Designing a minibinder against Xanthomonas TraR

Our target was the conjugal transfer protein TraR from Xanthomonas.

Target sequence: MPTREEFEMRLNALQGELAKLSADEDADVDYLGFQARAEAILSSATQDDAAHVRTRIDGMLAGAGLIPTDDAGHCCG

Starting binder: PSEKEIKKQSFLLWHAILMVMPKMREKGEDPRELVRLLINNVEEGKRRLIEVFRENLSESRFRFYSRIVRELPDEVIIEVARLFN

All the structures and outcomes here were predicted by a model, and none was measured.

Our first mutant carried H15R and L18I in the binder's first helix, where His15 lay against the target's Asp58 and Leu61, and Leu18 against its Leu42 and Arg54. With both applied, predicted binding fell far below that of the starting design, our baseline. The model could no longer place the binder reliably. Arginine might seem a natural partner for aspartate, but perhaps it was too long for this spot.

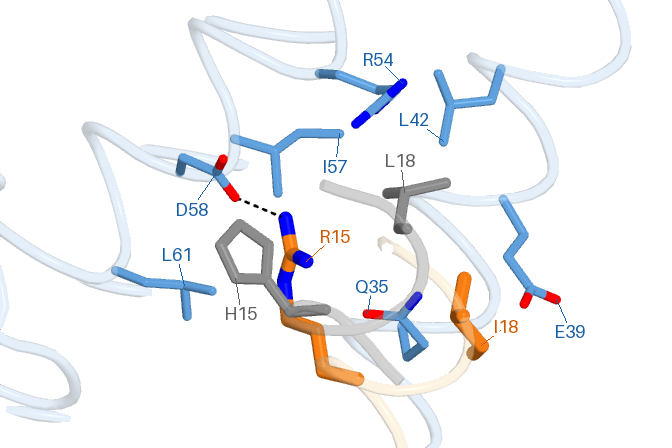
H15R and L18I near target Leu42, Arg54, Asp58 and Leu61, with old side chains gray, new ones orange and target residues blue. The close-ups each come from a single predicted structure, whose polar contacts are dashed; the text goes by what most predictions agree on, which may be fewer bonds.

Next came K7E and F11M in helix 1, with R61A in helix 4. Lys7 had no stable partner, Phe11 touched target Tyr31, Phe34, Gln35 and Leu61, and Arg61 formed a salt bridge with target Asp58 while contacting Ile67 and Pro68. The trio improved predicted binding and became the baseline. Glu7 reached target Leu32, and Met11 kept Tyr31, Phe34 and Leu61, although Ala61 gave up the bridge. Binder Lys4 gained a salt bridge to target Asp28, a hydrogen bond to the Val29 backbone and packing against Tyr31. Better seating of helix 1 may have outweighed the losses on helix 4.

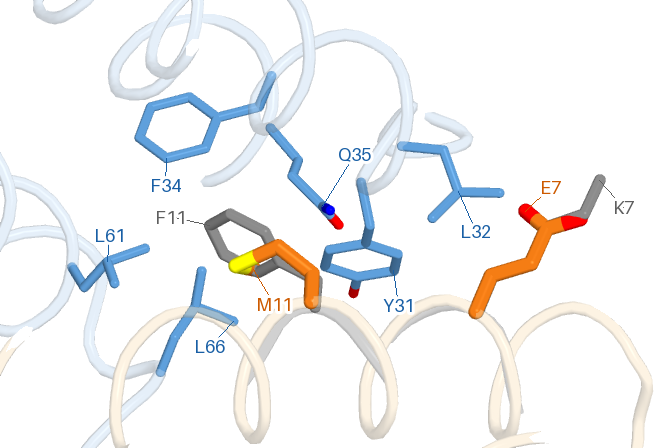
F11M and K7E beside target Tyr31, Leu32, Phe34 and Leu61.

W14Q and H15K changed the middle of helix 1. Trp14 covered target Gln35, Ala38, Glu39 and Leu42 and hydrogen-bonded to Glu39, while binder His15 hydrogen-bonded to target Asp58. This mutant was expected to lose much of its affinity. No dependable complex emerged, suggesting that flexible polar chains could not replace rings that both packed and hydrogen-bonded.

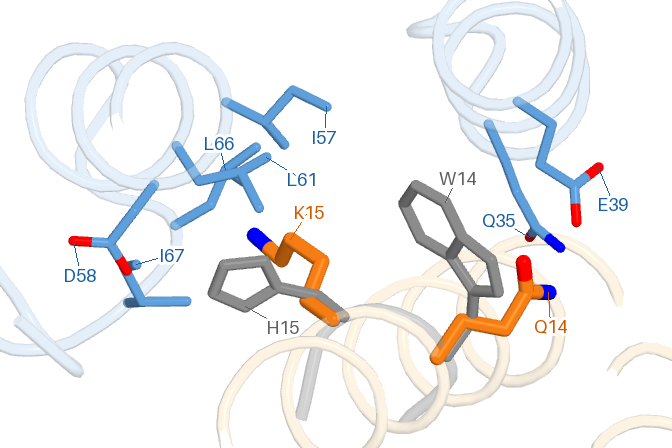
H15K and W14Q, overlaid on the baseline pose, near target Gln35, Glu39, Asp58 and Leu61.

A turn further along were L18R and M19F. Leu18 rested on target Leu42 and Arg54, and Met19 on target Arg54, Asp58 and Cys76. With these applied, modelled binding was greatly reduced. Arg18 formed a salt bridge with target Glu39, but neither new residue touched Arg54, and the bridge probably could not repay that lost packing.

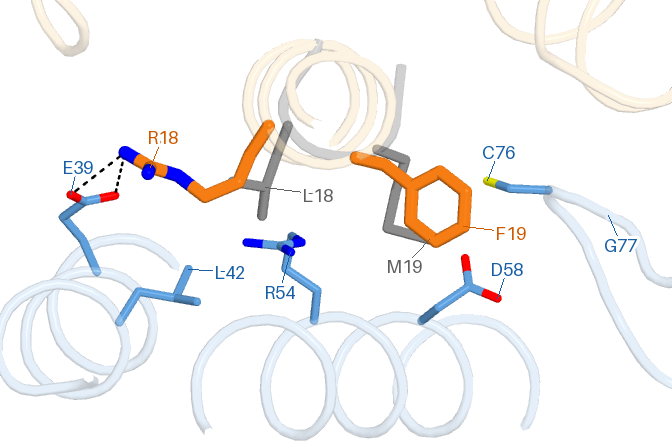
M19F and L18R among target Glu39, Leu42, Arg54, Asp58 and Cys76.

L18F enlarged the same leucine, and K23D replaced a helix 1 lysine that hydrogen-bonded to the backbone of target Cys76. The pair sharply weakened predicted binding. Phe18 kept the leucine's partners, but Asp23 found no lasting contact, and binder His15 lost its hydrogen bond to target Asp58. Aspartate cannot donate the lysine's bond, and the larger ring may also have nudged the helix.

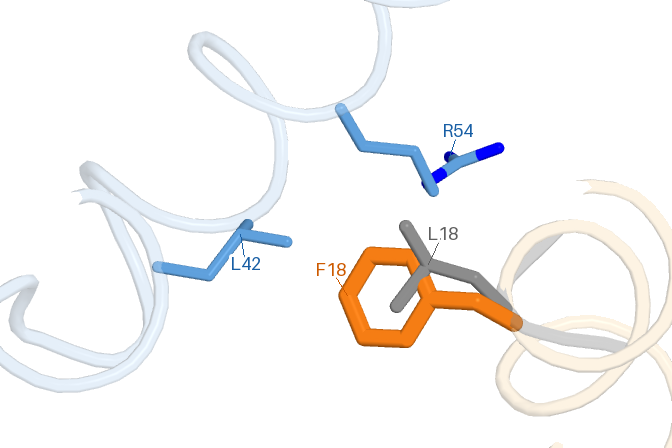
L18F next to target Leu42 and Arg54.

Then K8L was combined with L18R. Lys8, early in helix 1, leaned on target Tyr31, while Leu18 sat on target Leu42 and Arg54. This mutant was predicted to lose a great deal of affinity. It had no trustworthy bound arrangement, so the contacts could not tell us which mutation mattered more.

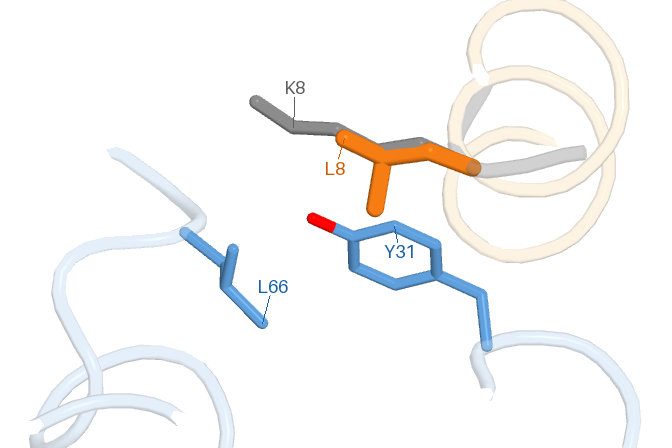
K8L, overlaid on the baseline pose, near target Tyr31 and Leu66.

K8L appeared again with M11S and S60I. Lys8 and Met11 shared target Tyr31, Met11 also reached Phe34 and Leu61, and Ser60 in helix 4 only grazed target Pro68 and Thr69. With all three applied, computed binding dropped steeply. The model found no convincing placement. Serine was plausibly too small and polar for the hydrophobic patch under position 11, though it was not tested alone.

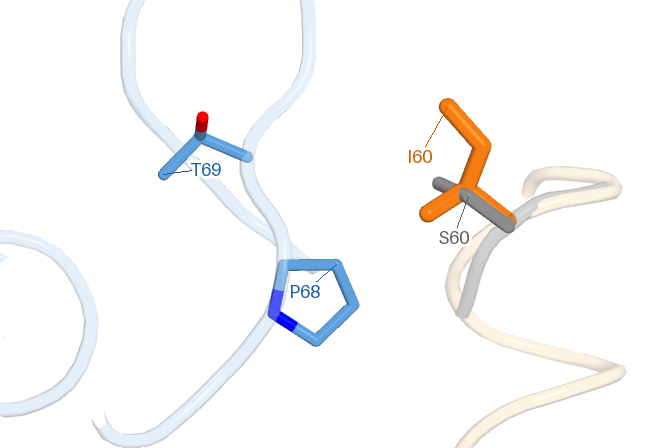
S60I, overlaid on the baseline pose, beside target Pro68 and Thr69.

Another mutant paired L18R with P22A in helix 1. Both old residues touched target Arg54, and Leu18 also touched Leu42. The mutations weakened predicted binding. Arg18 bridged to target Glu39 and kept the leucine's partners, and Ala22 still met Arg54, but binder Met19 came away from target Arg54 and Asp58. Again, the new salt bridge seemed to come at the expense of nearby packing.

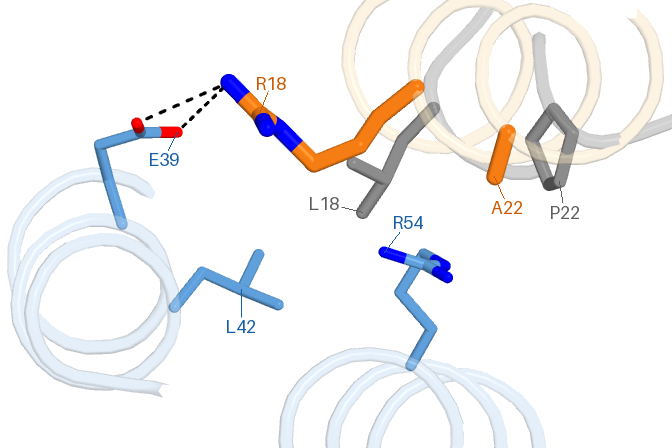
L18R and P22A with target Glu39, Leu42 and Arg54.

K8E reversed the charge beside target Tyr31, and S10T replaced a helix 1 serine that brushed target Leu32 and Gln35. This mutant was expected to lose affinity. Glu8 still touched Tyr31 and Thr10 settled on Leu32, so the contacts did not explain the loss. One possibility was repulsion between the glutamate and this acidic stretch of the target.

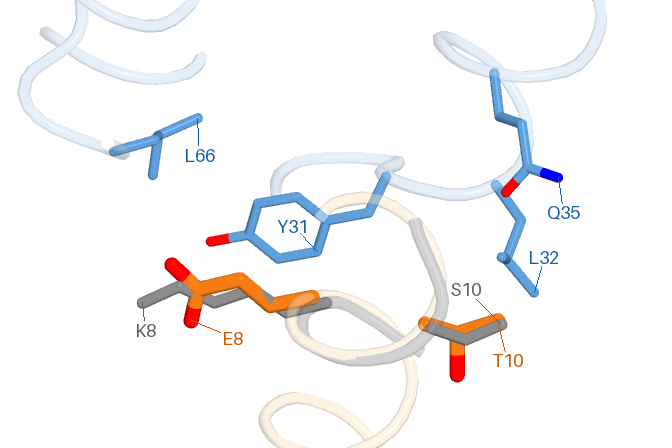
K8E and S10T near target Tyr31, Leu32 and Gln35.

K8M and F64R changed both contacting helices, replacing the lysine on target Tyr31 and a helix 4 phenylalanine on target Ile67 and Pro68. With these applied, predicted binding was much reduced. Met8 kept its partner. Arg64 gained a salt bridge to target Asp71 but left Ile67, and binder His15 and Met19 lost packing against target Asp58. A charged group probably suited the nonpolar loop surface poorly.

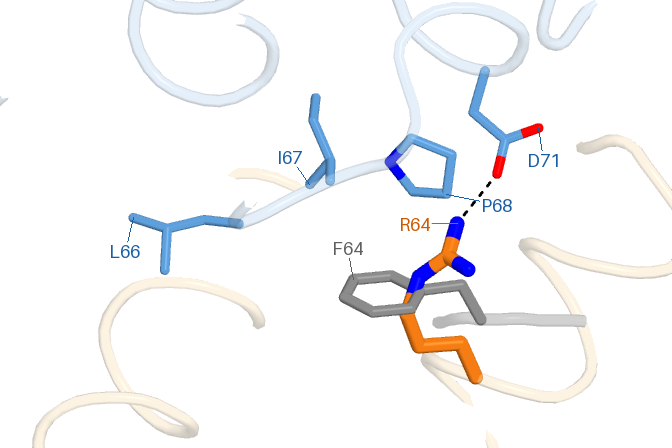
F64R beside target Ile67, Pro68 and Asp71.

Next were S10D, L57M and Y65L. Ser10 skimmed target Leu32 and Gln35, Leu57 in a binder loop touched target Cys76, and Tyr65 in helix 4 covered target Cys75 and Cys76. Together they severely weakened modelled binding. The binder's position became uncertain, perhaps through losing the tyrosine ring or adding another acid near an acidic surface.

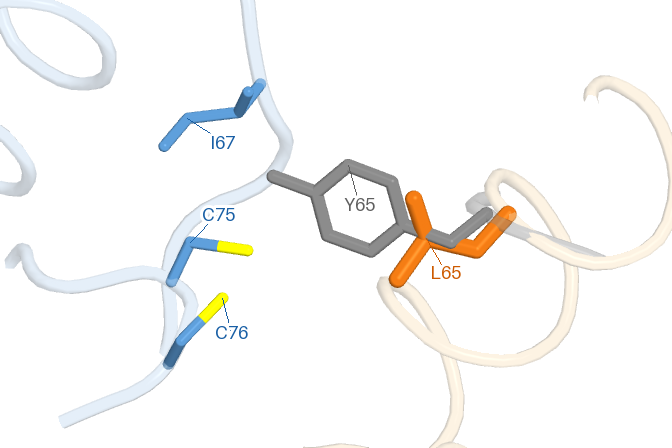
Y65L, overlaid on the baseline pose, near target Ile67, Cys75 and Cys76.

E7F, S60M and Y65T replaced the glutamate on target Leu32, the serine at the edge of target Pro68 and Thr69, and that same tyrosine. This mutant was predicted to suffer a large loss of affinity. There was no reliable complex to inspect, but a second loss involving binder Tyr65 hinted that its broad ring was useful.

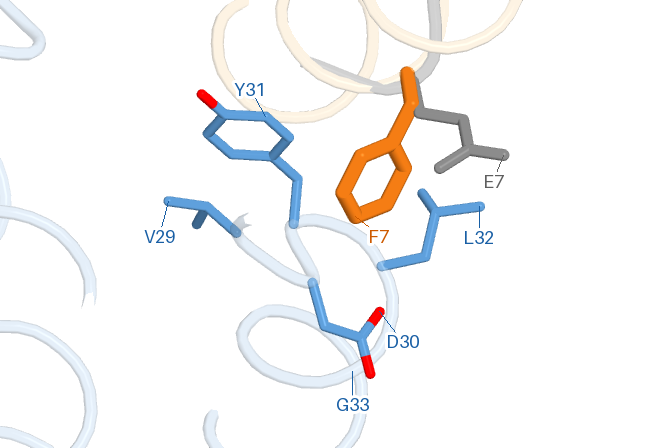
E7F, overlaid on the baseline pose, near target Asp30, Tyr31 and Leu32.

P22G and F64M altered the proline against target Arg54 and the phenylalanine against target Ile67 and Pro68. With both applied, computed binding was reduced. Met64 kept both partners, but Gly22 hardly reached Arg54. Binder Met19 also lost that arginine, and binder His15 lost its hydrogen bond to target Asp58. Glycine, flexible and without a side chain, may have loosened this end of helix 1.

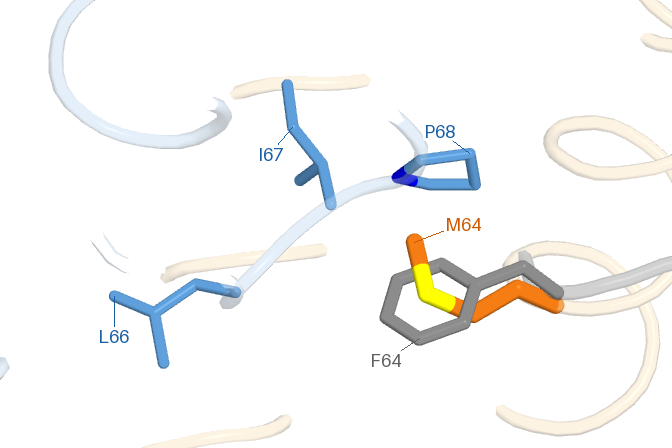
F64M against target Leu66, Ile67 and Pro68.

Then came K8F, S60M and A61W. Lys8 lay on target Tyr31, while Ser60 and Ala61 made only glancing contact with the target loop around Pro68. These mutations greatly weakened predicted binding. The model settled on no clear docking, possibly because there was too little room beside that loop for two bulky additions.

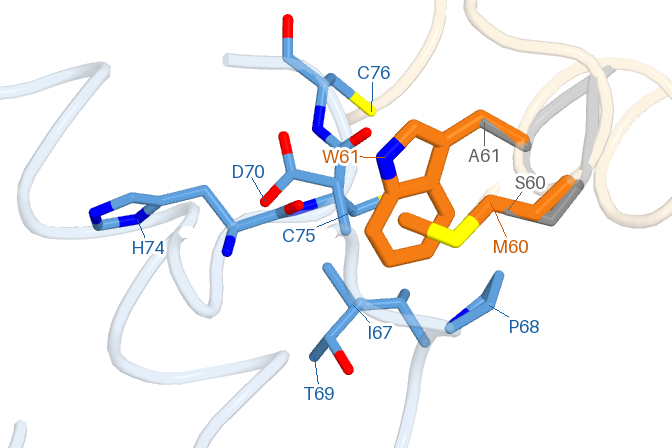
S60M and A61W, overlaid on the baseline pose, near target Pro68, Thr69 and Cys75.

E7Q, S10F and F64L replaced the glutamate on target Leu32, the serine just reaching it, and the phenylalanine on target Ile67 and Pro68. This mutant was expected to keep roughly the affinity of the baseline, which stayed in place. Gln7 touched target Tyr31 and Leu32, Phe10 rested on Leu32, and Leu64 retained both loop partners. These positions apparently had some latitude, although the added contacts brought no net gain.

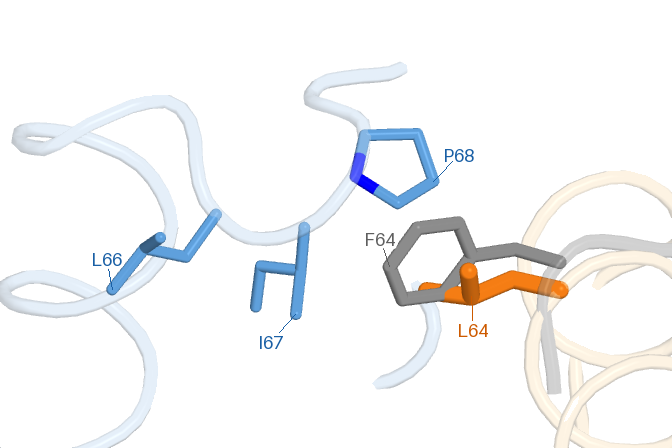
F64L against target Leu66, Ile67 and Pro68.

S10Q and L18V lengthened the serine near target Leu32 and Gln35 and shortened the leucine on target Leu42 and Arg54. With these applied, predicted binding was enhanced, and the mutant became the baseline. Gln10 packed against Leu32, and Val18 kept both of the leucine's partners. Glutamine's reach or valine's compact fit could have been responsible, but the two were never separated.

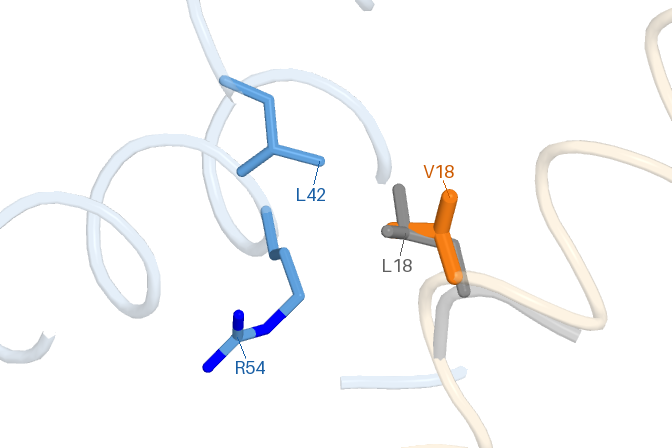
L18V next to target Leu42 and Arg54.

On that baseline came E7D, K23R and Y65A. Glu7 touched target Leu32, while Lys23 hydrogen-bonded to the backbone of target Cys76 and binder Tyr65 lay against that cysteine. The mutations sharply weakened predicted binding. No credible bound structure remained. Removing the tyrosine ring was again a plausible cause, though the two conservative swaps may have contributed.

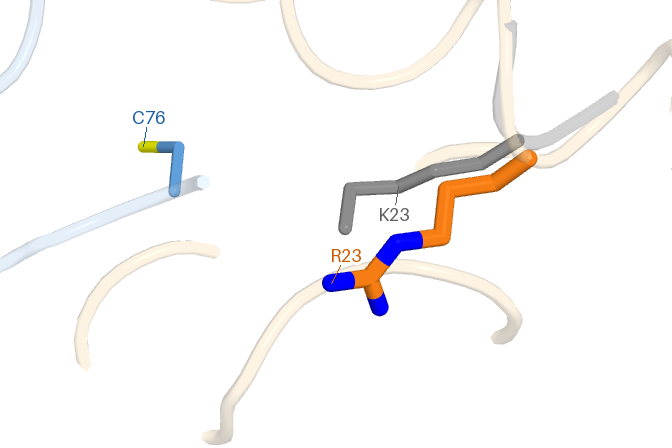
K23R, overlaid on the baseline pose, beside target Cys76.

The best design therefore carried K7E, S10Q, F11M, L18V and R61A. It formed a confidently modelled interface and was predicted to bind far better than the starting design.

Final binder: PSEKEIEKQQMLLWHAIVMVMPKMREKGEDPRELVRLLINNVEEGKRRLIEVFRENLSESAFRFYSRIVRELPDEVIIEVARLFN

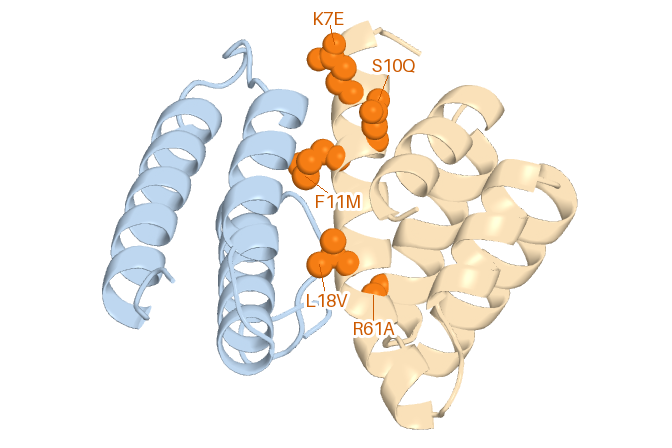
The final complex, with the target pale blue, the binder pale orange and the side chains that differ from the start as orange spheres.

So what did this target want from a binder? The predictions favored an interface carried mainly by helix 1. At its start, Lys4 paired with target Asp28, Lys8 lay on target Tyr31, and the long polar side chains of Glu7 and Gln10 reached target Leu32. In the middle, they favored hydrophobic methionine at 11, tryptophan at 14 and histidine at 15, which hydrogen-bonded to target Asp58. Further on, they favored a compact nonpolar residue at 18, Met19 and Pro22 against target Arg54, and Lys23 donating to the backbone of target Cys76. Helix 4 did best with small residues at 60 and 61, phenylalanine or perhaps leucine at 64, and tyrosine at 65.

The predictions argued against arginine at 18 or 64, long basic side chains at 15, added bulk at 60, and replacing Lys8 or Tyr65. Because the mutations always came in groups, each of these preferences remained an inference. Across the mutants, preserving the packing along helix 1 appeared to matter more than adding a salt bridge.